Shaping an antibody against a helix-turn-helix transcriptional regulator

The starting design is an antibody Fv, a pair of heavy-chain and light-chain variable domains, set against a helix-turn-helix transcriptional regulator from Bacillales. Every structure and every effect on binding described here is inferred by computation, not observed.

Target: MNFNEAVVAAMEQLGLKKSDLSRATGYSYQYIHDLINGERRWNEDSINKVCHALGIQVNFEIDERRKDARESTNENI

Starting design: VH: EVQLVESGGGLVQPGGSLRLSCAASGLNSQMYVARWVRQAPGKGLEWVSLIVLDTYIDYADSVKGRFIISRHNSKNILYLQMNSLRAEDTAVYFCARKIAGTQADVWGQGTAVTVSA VL: DIQLTQSPSFLSASVGDRVTITCRASQGIYDYLAWYQQKPGRAPKLLIYAADKLESGVPSRFSGSGSGTVFTLTISSLQPEDFATYYCQQDLSTPETFGQGTKLEIK

Predicted complex (target, then binder):
Amino acid sequence: MNFNEAVVAAMEQLGLKKSDLSRATGYSYQYIHDLINGERRWNEDSINKVCHALGIQVNFEIDERRKDARESTNENI
Amino acid sequence: EVQLVESGGGLVQPGGSLRLSCAASGLNSQMYVARWVRQAPGKGLEWVSLIVLDTYIDYADSVKGRFIISRHNSKNILYLQMNSLRAEDTAVYFCARKIAGTQADVWGQGTAVTVSA
Amino acid sequence: DIQLTQSPSFLSASVGDRVTITCRASQGIYDYLAWYQQKPGRAPKLLIYAADKLESGVPSRFSGSGSGTVFTLTISSLQPEDFATYYCQQDLSTPETFGQGTKLEIK
């Protein structure tokens, strides 16, 4: 699932239209429309603002093949 | 099915205050996008306020600075605190919200507010 | 602010007639236009959302069309229960304005 799909799914679950997301983020309607339709790239600012408005967390994990062999419990931070 | 019930209306003198409540019940009763709309006697519908999630609130110019919209998320109650009431605030006040997971609206039956000396 | 102007303000028609109500927005609102029916002493009832989508449980004789700035509500065969006042509303931006209303009287 890519980030666009996650945003659309969250909007559907919350009952939001693009105009509602525009209001919640402070971005223009056209900017939100372009991001969701894939006509504009996401950047750090737009990801952060949209995730904050929707209550989405983005997590990054180091690939297991690049980690020293450590117990998985140390990776839940 | 979601149902909305407004309460808190009544007769009040100019300069007084009232707090309207809108309780949502039923499945999918969360009020993520919710609004107040009013209708003065014999007049059309007038948008009063909107709340979107926890982040966006706006008001009609005629009530800005006097009315405060808020929401209790865990109880699914929408509020409208009305201060410094004027005769022109006399109306039936409706709450309305979108059903989660759809674009459909649901409206309450309205609660009457009369501001008169 | 986005103003919505409905025409006509009053409409008198017979059962079985096809009626059309127009809503004009002062600027483009895409498809962010809804139509409501209201009977005296009752809450508004959503008929059409997103300009042309019929709300669940609404009779198929109601239809909406338009985009941008000009929108229409059509009742294809007027019934006695359609006596009411009709409002358009935009929800693209705040204030989420309503049209002034169209009162439909059945002859």
């Amino acid at each position: 699932m890519n980030f666009n799909e996650a945003v659309v799914a969250a909007m559907e679950q919350l009952g939001l239209k693009k105009s509602d997301l525009s209001r919640a983020t402070g971005y223009s309607y056209q900017y939100i429309h372009d991001l969701i339709n894939g006509e504009r790239r996401w950047n750090e600012d737009s990801i952060n603002k949209v995730c904050h408005a929707l209550g989405i967390q983005v997590n990054f994990e180091i690939d297991e093949r690049r980690k020293d062999a450590r117990e998985s419990t140390n990776e839940n931070i | 099915e979601v149902q909305l019930v407004e309460s808190g209306g009544g007769l009040v003198q100019p300069g007084g205050s009232l707090r309207l409540s809108c309780a949502a019940s039923g499945l999918n009763s969360q009020m993520y996008v919710a609004r107040w709309v009013r209708q003065a006697p014999g007049k059309g519908l007038e948008w009063v306020s909107l709340i979107v999630l926890d982040t966006y609130i706006d008001y009609a110019d005629s009530v800005k600075g006097r009315f405060i919209i808020s929401r209790h998320n865990s109880k699914n109650i929408l509020y409208l605190q009305m201060n410094s009431l004027r005769a022109e605030d006399t109306a039936v006040y409706f709450c309305a919200r979108k059903i989660a997971g759809t674009q459909a609206d649901v409206w309450g039956q309205g609660t009457a507010v009369t501001v008169s000396a | 602010d986005i103003q919505l102007t409905q025409s006509p303000s009053f409409l008198s028609a017979s059962v079985g007639d096809r009626v059309t109500i127009t809503c004009r927005a002062s600027q483009g609102i895409y498809d962010y236009l809804a139509w409501y029916q209201q009977k005296p002493g009752r809450a508004p009832k959503l008929l059409i959302y997103a300009a042309d989508k019929l709300e669940s449980g609404v009779p198929s004789r109601f239809s909406g069309s338009g985009s941008g700035t000009v929108f229409t509500l059509t009742i294809s065969s007027l019934q006695p229960e359609d006596f009411a006042t009709y409002y358009c509303q935009q929800d693209l931006s705040t204030p989420e304005t309503f049209g002034q209303g169209t009162k439909l009287e059945i002859k």

Residues are numbered sequentially along each chain, not by an antibody scheme. The Fv straddles the target's G15 to K17 loop and the helices beside it. Heavy-chain Y32 and L53 rest on target L14 and L16, heavy-chain V33 and V52 on target D20, and heavy-chain L50 and Y56 on target R23. Light-chain Y30, Y32 and L92 gather around target Y29, while light-chain D91 and E96 form salt bridges with target K17 and R23, respectively. Each mutant is made from, and compared with, the incumbent, the leading design at that point.

Q: What comes of heavy-chain V52K + heavy-chain T55Y + light-chain E96W?

A: The mutant underperforms badly in silico and is dropped. No reliable pose emerges, so only the old contacts can guide us. Heavy-chain V52 lies against target D20, heavy-chain T55 grazes target A24, and light-chain E96 pairs with target R23. Three larger side chains may crowd the site, and tryptophan cannot keep that salt bridge.

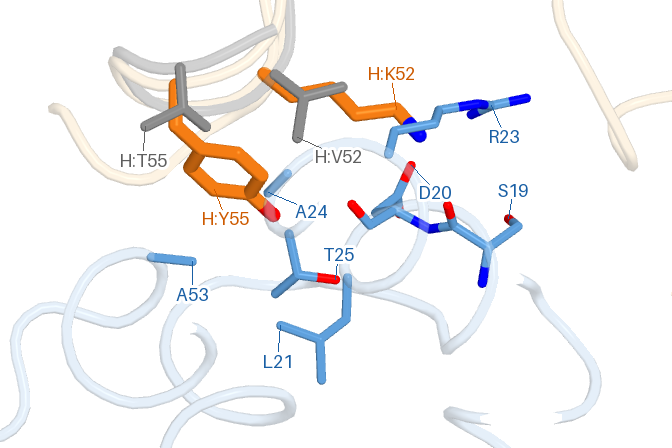
Heavy-chain V52K + T55Y laid onto the earlier pose near target D20, R23 and A24, with old side chains gray, new ones orange and target residues blue. Only one of the repeated predictions is pictured each time, with dashes for its possible hydrogen bonds; some don't hold up in repeat predictions, and the text doesn't count them.

Q: How does heavy-chain Y32V + L50W + V52K fare?

A: It is predicted to weaken binding greatly, again with no dependable pose. The replacements shrink the heavy-chain residue covering target L14, enlarge the one against target R23 and put a long cation against target D20. V52K is common to both mutants, which makes it a suspect, but it is not tested alone.

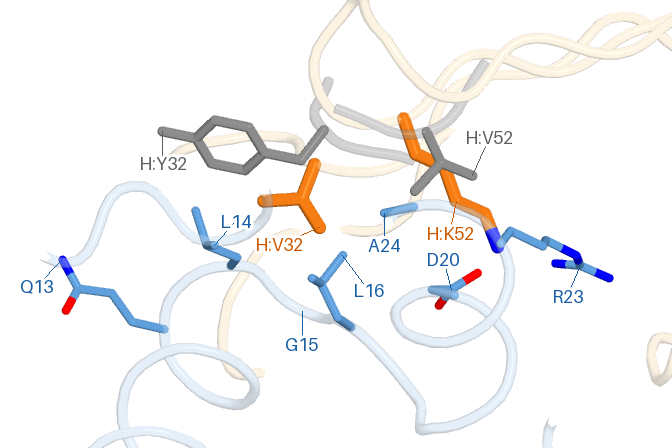
Heavy-chain V52K + Y32V laid onto the earlier pose near target L14, D20 and R23.

Q: What about heavy-chain V33I + light-chain L92R?

A: This pair falls far below the incumbent in silico, and its placement is uncertain. Heavy-chain V33 touches target D20, while light-chain L92 leans on target Y29 and bonds through its backbone to target R23. Isoleucine adds little bulk, so an arginine so near the positive R23 seems the likelier problem.

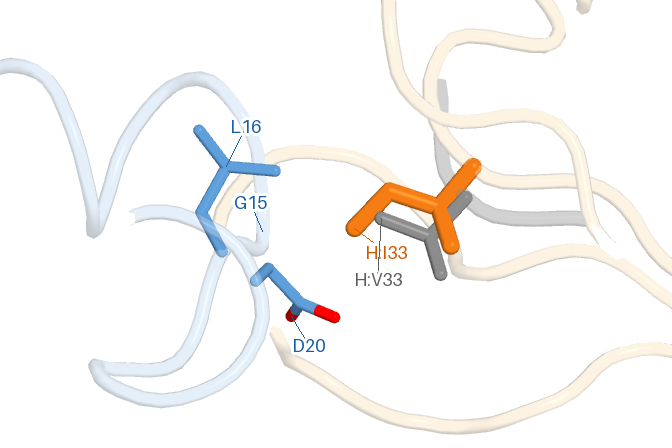
Heavy-chain V33I beside target G15, L16 and D20.

Q: What does light-chain S93K + T94N do?

A: It is predicted to strengthen binding and becomes the incumbent. Both original residues only brush target R23, as does the new lysine. Light-chain N94, however, makes a hydrogen bond to it. An amide oxygen is a good acceptor for arginine, so this bond plausibly helps, though the two replacements are not separated.

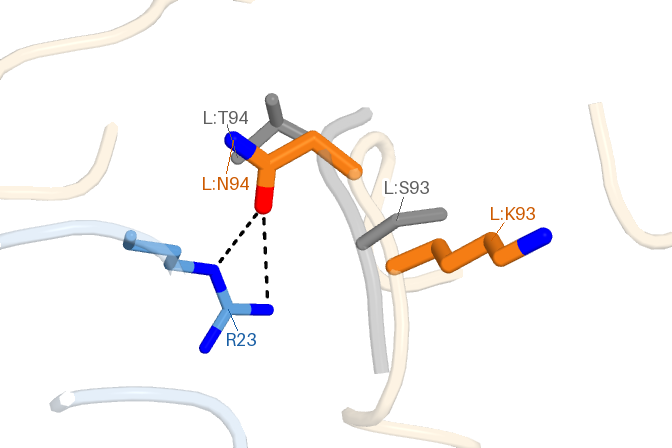
Light-chain T94N + S93K beside target R23.

Q: Where does heavy-chain A100Y + light-chain D91Q lead?

A: The mutant underperforms in silico and is set aside. Heavy-chain Y100 lies against target Q13 and hydrogen-bonds to it, where alanine hardly reached. Light-chain Q91 keeps the backbone bonds to target S19 and R23, but the salt bridge to target K17 becomes a neutral hydrogen bond. Losing the charge may cost more than the tyrosine adds.

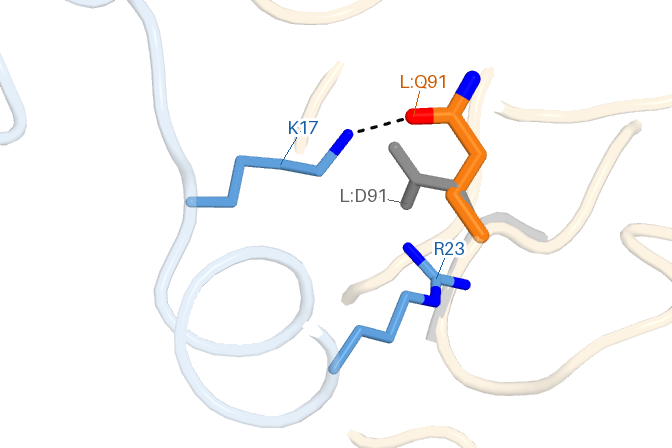
Light-chain D91Q with target K17 and R23.

Q: What follows from heavy-chain D105E + light-chain Y32E?

A: The pair outperforms the incumbent in silico, and both replacements are kept. Heavy-chain position 105 has no lasting target contact either way. At light-chain 32, glutamate gives up the ring's contact with target K17 and S19, yet hydrogen-bonds to target S19 and Y29 and still lies against Y29. An acid may suit the neighbourhood of target K17 and K18. Elsewhere, heavy-chain G101 shifts its backbone bond from target E12 to Q13, and light-chain E96 loses its salt bridge to target R23.

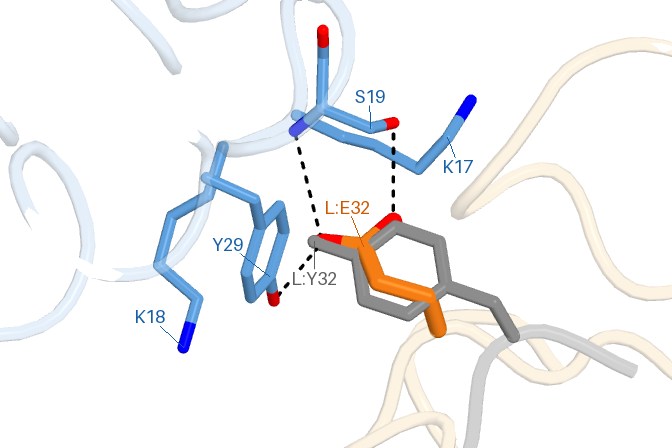
Light-chain Y32E among target K17, K18, S19 and Y29.

Q: How about heavy-chain K98R + heavy-chain A100S + light-chain E96I?

A: Binding is predicted to strengthen, and this mutant takes over as incumbent. Heavy-chain K98 sat against target G15, near the like charge of target K17. Arginine still has that neighbour, but its broad guanidinium group adds a hydrogen bond to the G15 backbone and a salt bridge to target D20, a likely source of the gain. Heavy-chain S100 and light-chain I96 only skim the target. Around them, heavy-chain G101 regains its bond to target E12, light-chain D91 adds a salt bridge to target R23, and light-chain E32 now pairs with target K17.

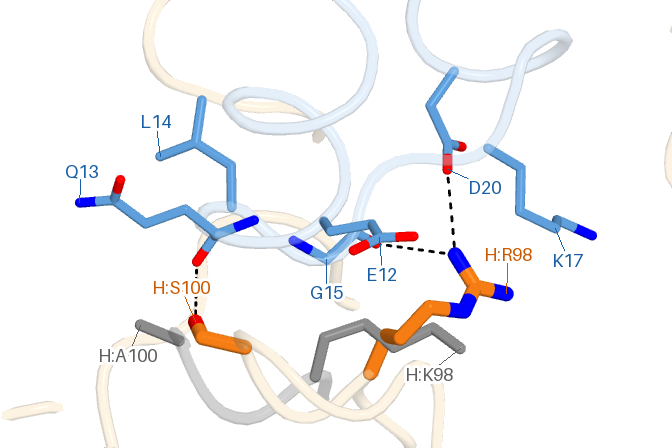
Heavy-chain K98R + A100S with target E12 to G15, K17 and D20.

Q: What happens with heavy-chain G101Y + light-chain E32Q + light-chain N94L?

A: The mutant underperforms in silico and is not kept. It also sits differently. Heavy-chain Y101 meets target D34, E39 and R40, light-chain Q32 meets target Y31 and R40, and light-chain L94 meets target S28. The old residues' polar links to target E12, K17 and R23 are gone, which suggests that together they help fix the incumbent's position.

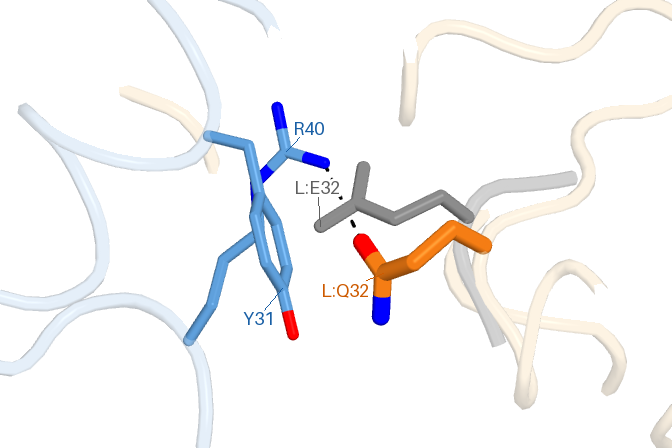
Light-chain E32Q near target Y31 and R40, with the old binder laid onto the new pose.

Q: How does heavy-chain T55V + Y56I + R98K compare?

A: It is predicted to weaken binding sharply. Heavy-chain V55 and I56 both settle against target A24, and I56 stays on target R23. Lysine at heavy-chain 98, though, loses the links to target G15 and D20 while remaining near the positive K17. Heavy-chain V33 and V52 also come away from D20. Positive charge alone seems insufficient at 98, although the other replacements may share the blame.

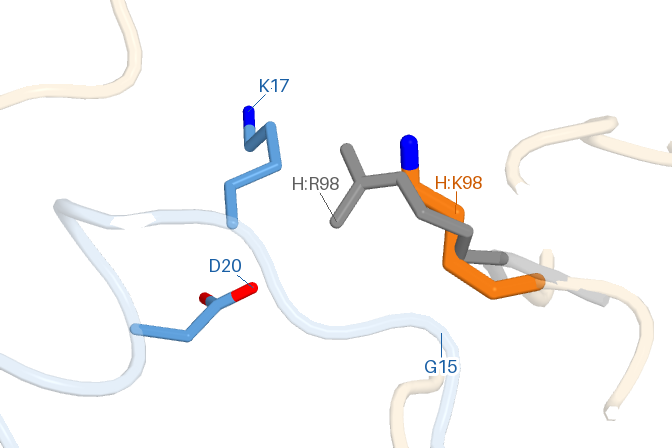
Heavy-chain R98K with target G15, K17 and D20.

Q: What is the effect of heavy-chain V52G + heavy-chain S100T + light-chain D31I?

A: In silico it underperforms by a wide margin. Glycine leaves heavy-chain 52 with nothing to set against target D20, and light-chain I31 loses a faint contact with target Y29. Heavy-chain T100 reaches target L14 and heavy-chain D54 bonds to target H52, but backbone bonds from heavy-chain G101 to target E12 and light-chain D91 to target R23 disappear. Removing the valine may let the interface slip.

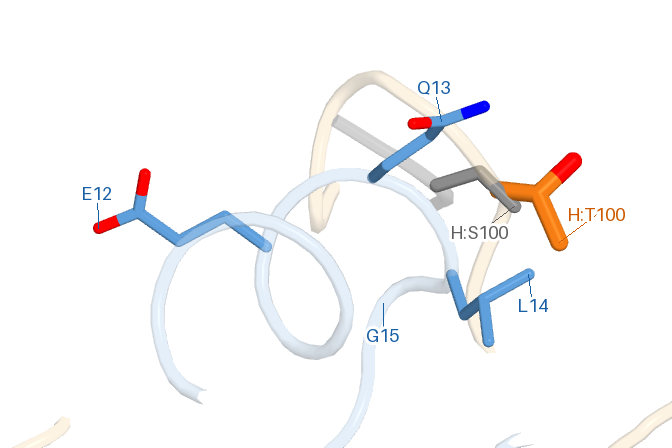
Heavy-chain S100T beside target E12, Q13, L14 and G15.

Q: What comes of heavy-chain V33M + Y56R?

A: The pair is predicted to weaken binding, so the incumbent stays. Heavy-chain V33 fits against target L16 and D20, whereas the longer, more flexible methionine only grazes them. Heavy-chain R56 still lies on target R23, but sets a positive charge where an aromatic ring was. Either change could account for the loss.

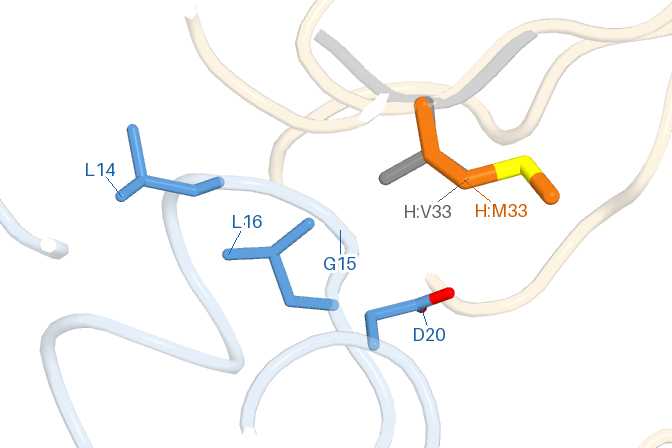
Heavy-chain V33M near target L14, G15, L16 and D20.

Q: And heavy-chain Y32S + heavy-chain S100Q + light-chain L92I?

A: Predicted binding is about unchanged, and the incumbent remains. Heavy-chain S32 trades ring contact with target L14 for a hydrogen bond to its backbone, while heavy-chain Q100 moves against L14. Light-chain I92 meets target Y29 as leucine did. The bonds from heavy-chain G101 to target E12 and from the light-chain D91 side chain to target S19 are lost, so gains and losses may cancel.

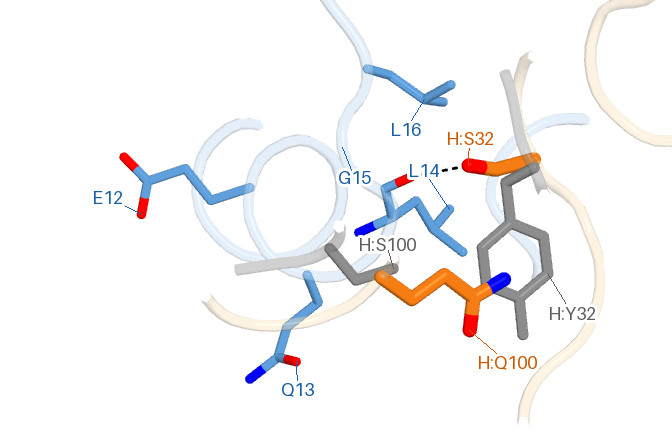
Heavy-chain S100Q + Y32S along target E12 to L16.

Q: What does heavy-chain L53Y + R98Y do?

A: It underperforms in silico and is discarded. Heavy-chain Y53 leaves target L16 for target A24 and A53, bonding to the A53 backbone. Heavy-chain Y98 lies on target L14 and G15 but lacks arginine's hydrogen bond to G15 and salt bridge to target D20. The new contacts, which include a salt bridge from light-chain D31 to target K18, apparently do not make up the difference.

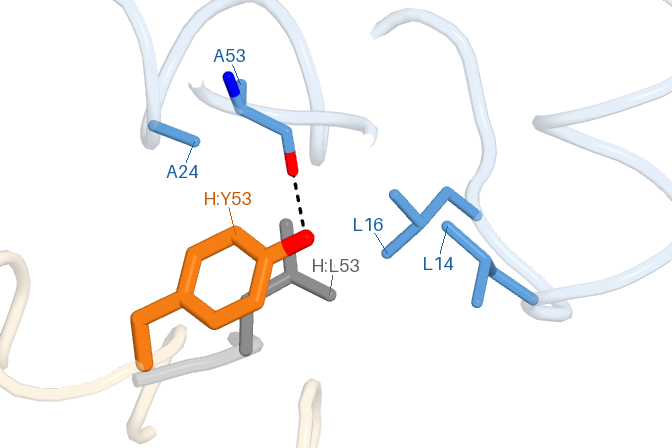
Heavy-chain L53Y with target L14, L16, A24 and A53.

Q: How does heavy-chain R98L + light-chain E32Y fare?

A: Binding is predicted to weaken greatly. Heavy-chain L98 scarcely reaches target G15, K17 and D20. Light-chain Y32 spreads over target K17, S19 and Y29 again and bonds to the target K18 backbone, but cannot form the salt bridge to K17. The loss of both charge pairs is a reasonable explanation, though their shares are unknown.

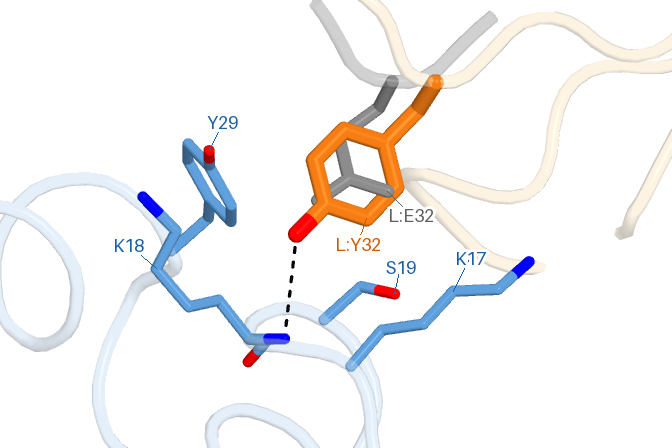
Light-chain E32Y among target K17, K18, S19 and Y29.

Q: What about heavy-chain Q103K + light-chain Y30W?

A: The mutant runs about level with the incumbent in silico and is not adopted. Heavy-chain Q103 had only glancing contact with target E12 and K17, and lysine has none that persists. Light-chain W30 covers target Y29, Q30 and H33 but loses tyrosine's hydrogen bond to Q30. Either aromatic ring seems acceptable there.

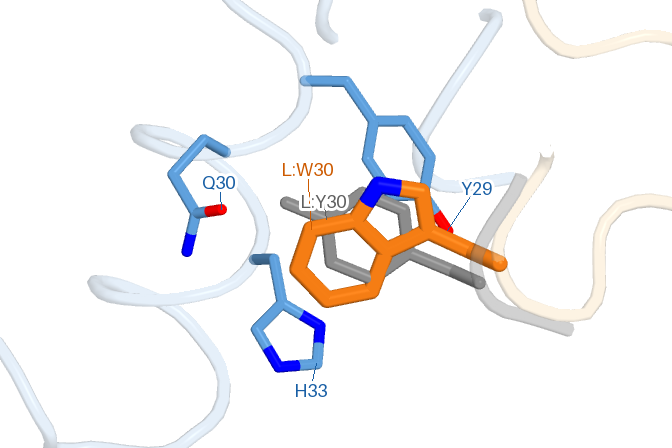
Light-chain Y30W against target Y29, Q30 and H33.

The best design overall carries heavy-chain K98R + A100S + D105E and light-chain Y32E + S93K + T94N + E96I. It far outperforms the start in silico, with moderate confidence in its modelled interface.

Final design: VH: EVQLVESGGGLVQPGGSLRLSCAASGLNSQMYVARWVRQAPGKGLEWVSLIVLDTYIDYADSVKGRFIISRHNSKNILYLQMNSLRAEDTAVYFCARRISGTQAEVWGQGTAVTVSA VL: DIQLTQSPSFLSASVGDRVTITCRASQGIYDELAWYQQKPGRAPKLLIYAADKLESGVPSRFSGSGSGTVFTLTISSLQPEDFATYYCQQDLKNPITFGQGTKLEIK

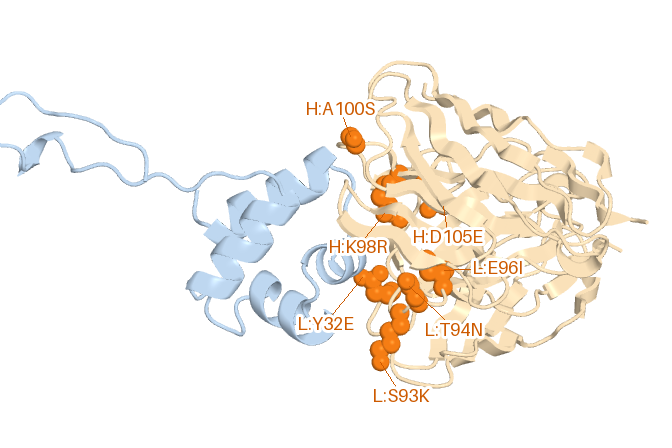
The final complex, with the target pale blue, the binder pale orange and side chains that differ from the start as orange spheres.

The predictions favor a binder that matches the charges of target K17, D20 and R23, though no replacement was tested singly. That means arginine at heavy-chain 98 for target D20 and the G15 backbone, acids at light-chain 32 and 91 for target K17, and light-chain D91 and N94 for target R23. Around this core they favor compact hydrophobic residues at heavy-chain 33, 52 and 53 over target L16 and D20, leucine and tyrosine at heavy-chain 50 and 56 against target R23, and glycine at heavy-chain 101 beside target E12. Target Y29 appears to suit an aromatic ring at light-chain 30 and a branched hydrophobic residue at light-chain 92.

The predictions argue against giving up heavy-chain R98, neutralising the light-chain acids beside target K17, putting lysine or glycine at heavy-chain 52, or placing arginine at heavy-chain 56 or light-chain 92, close to target R23.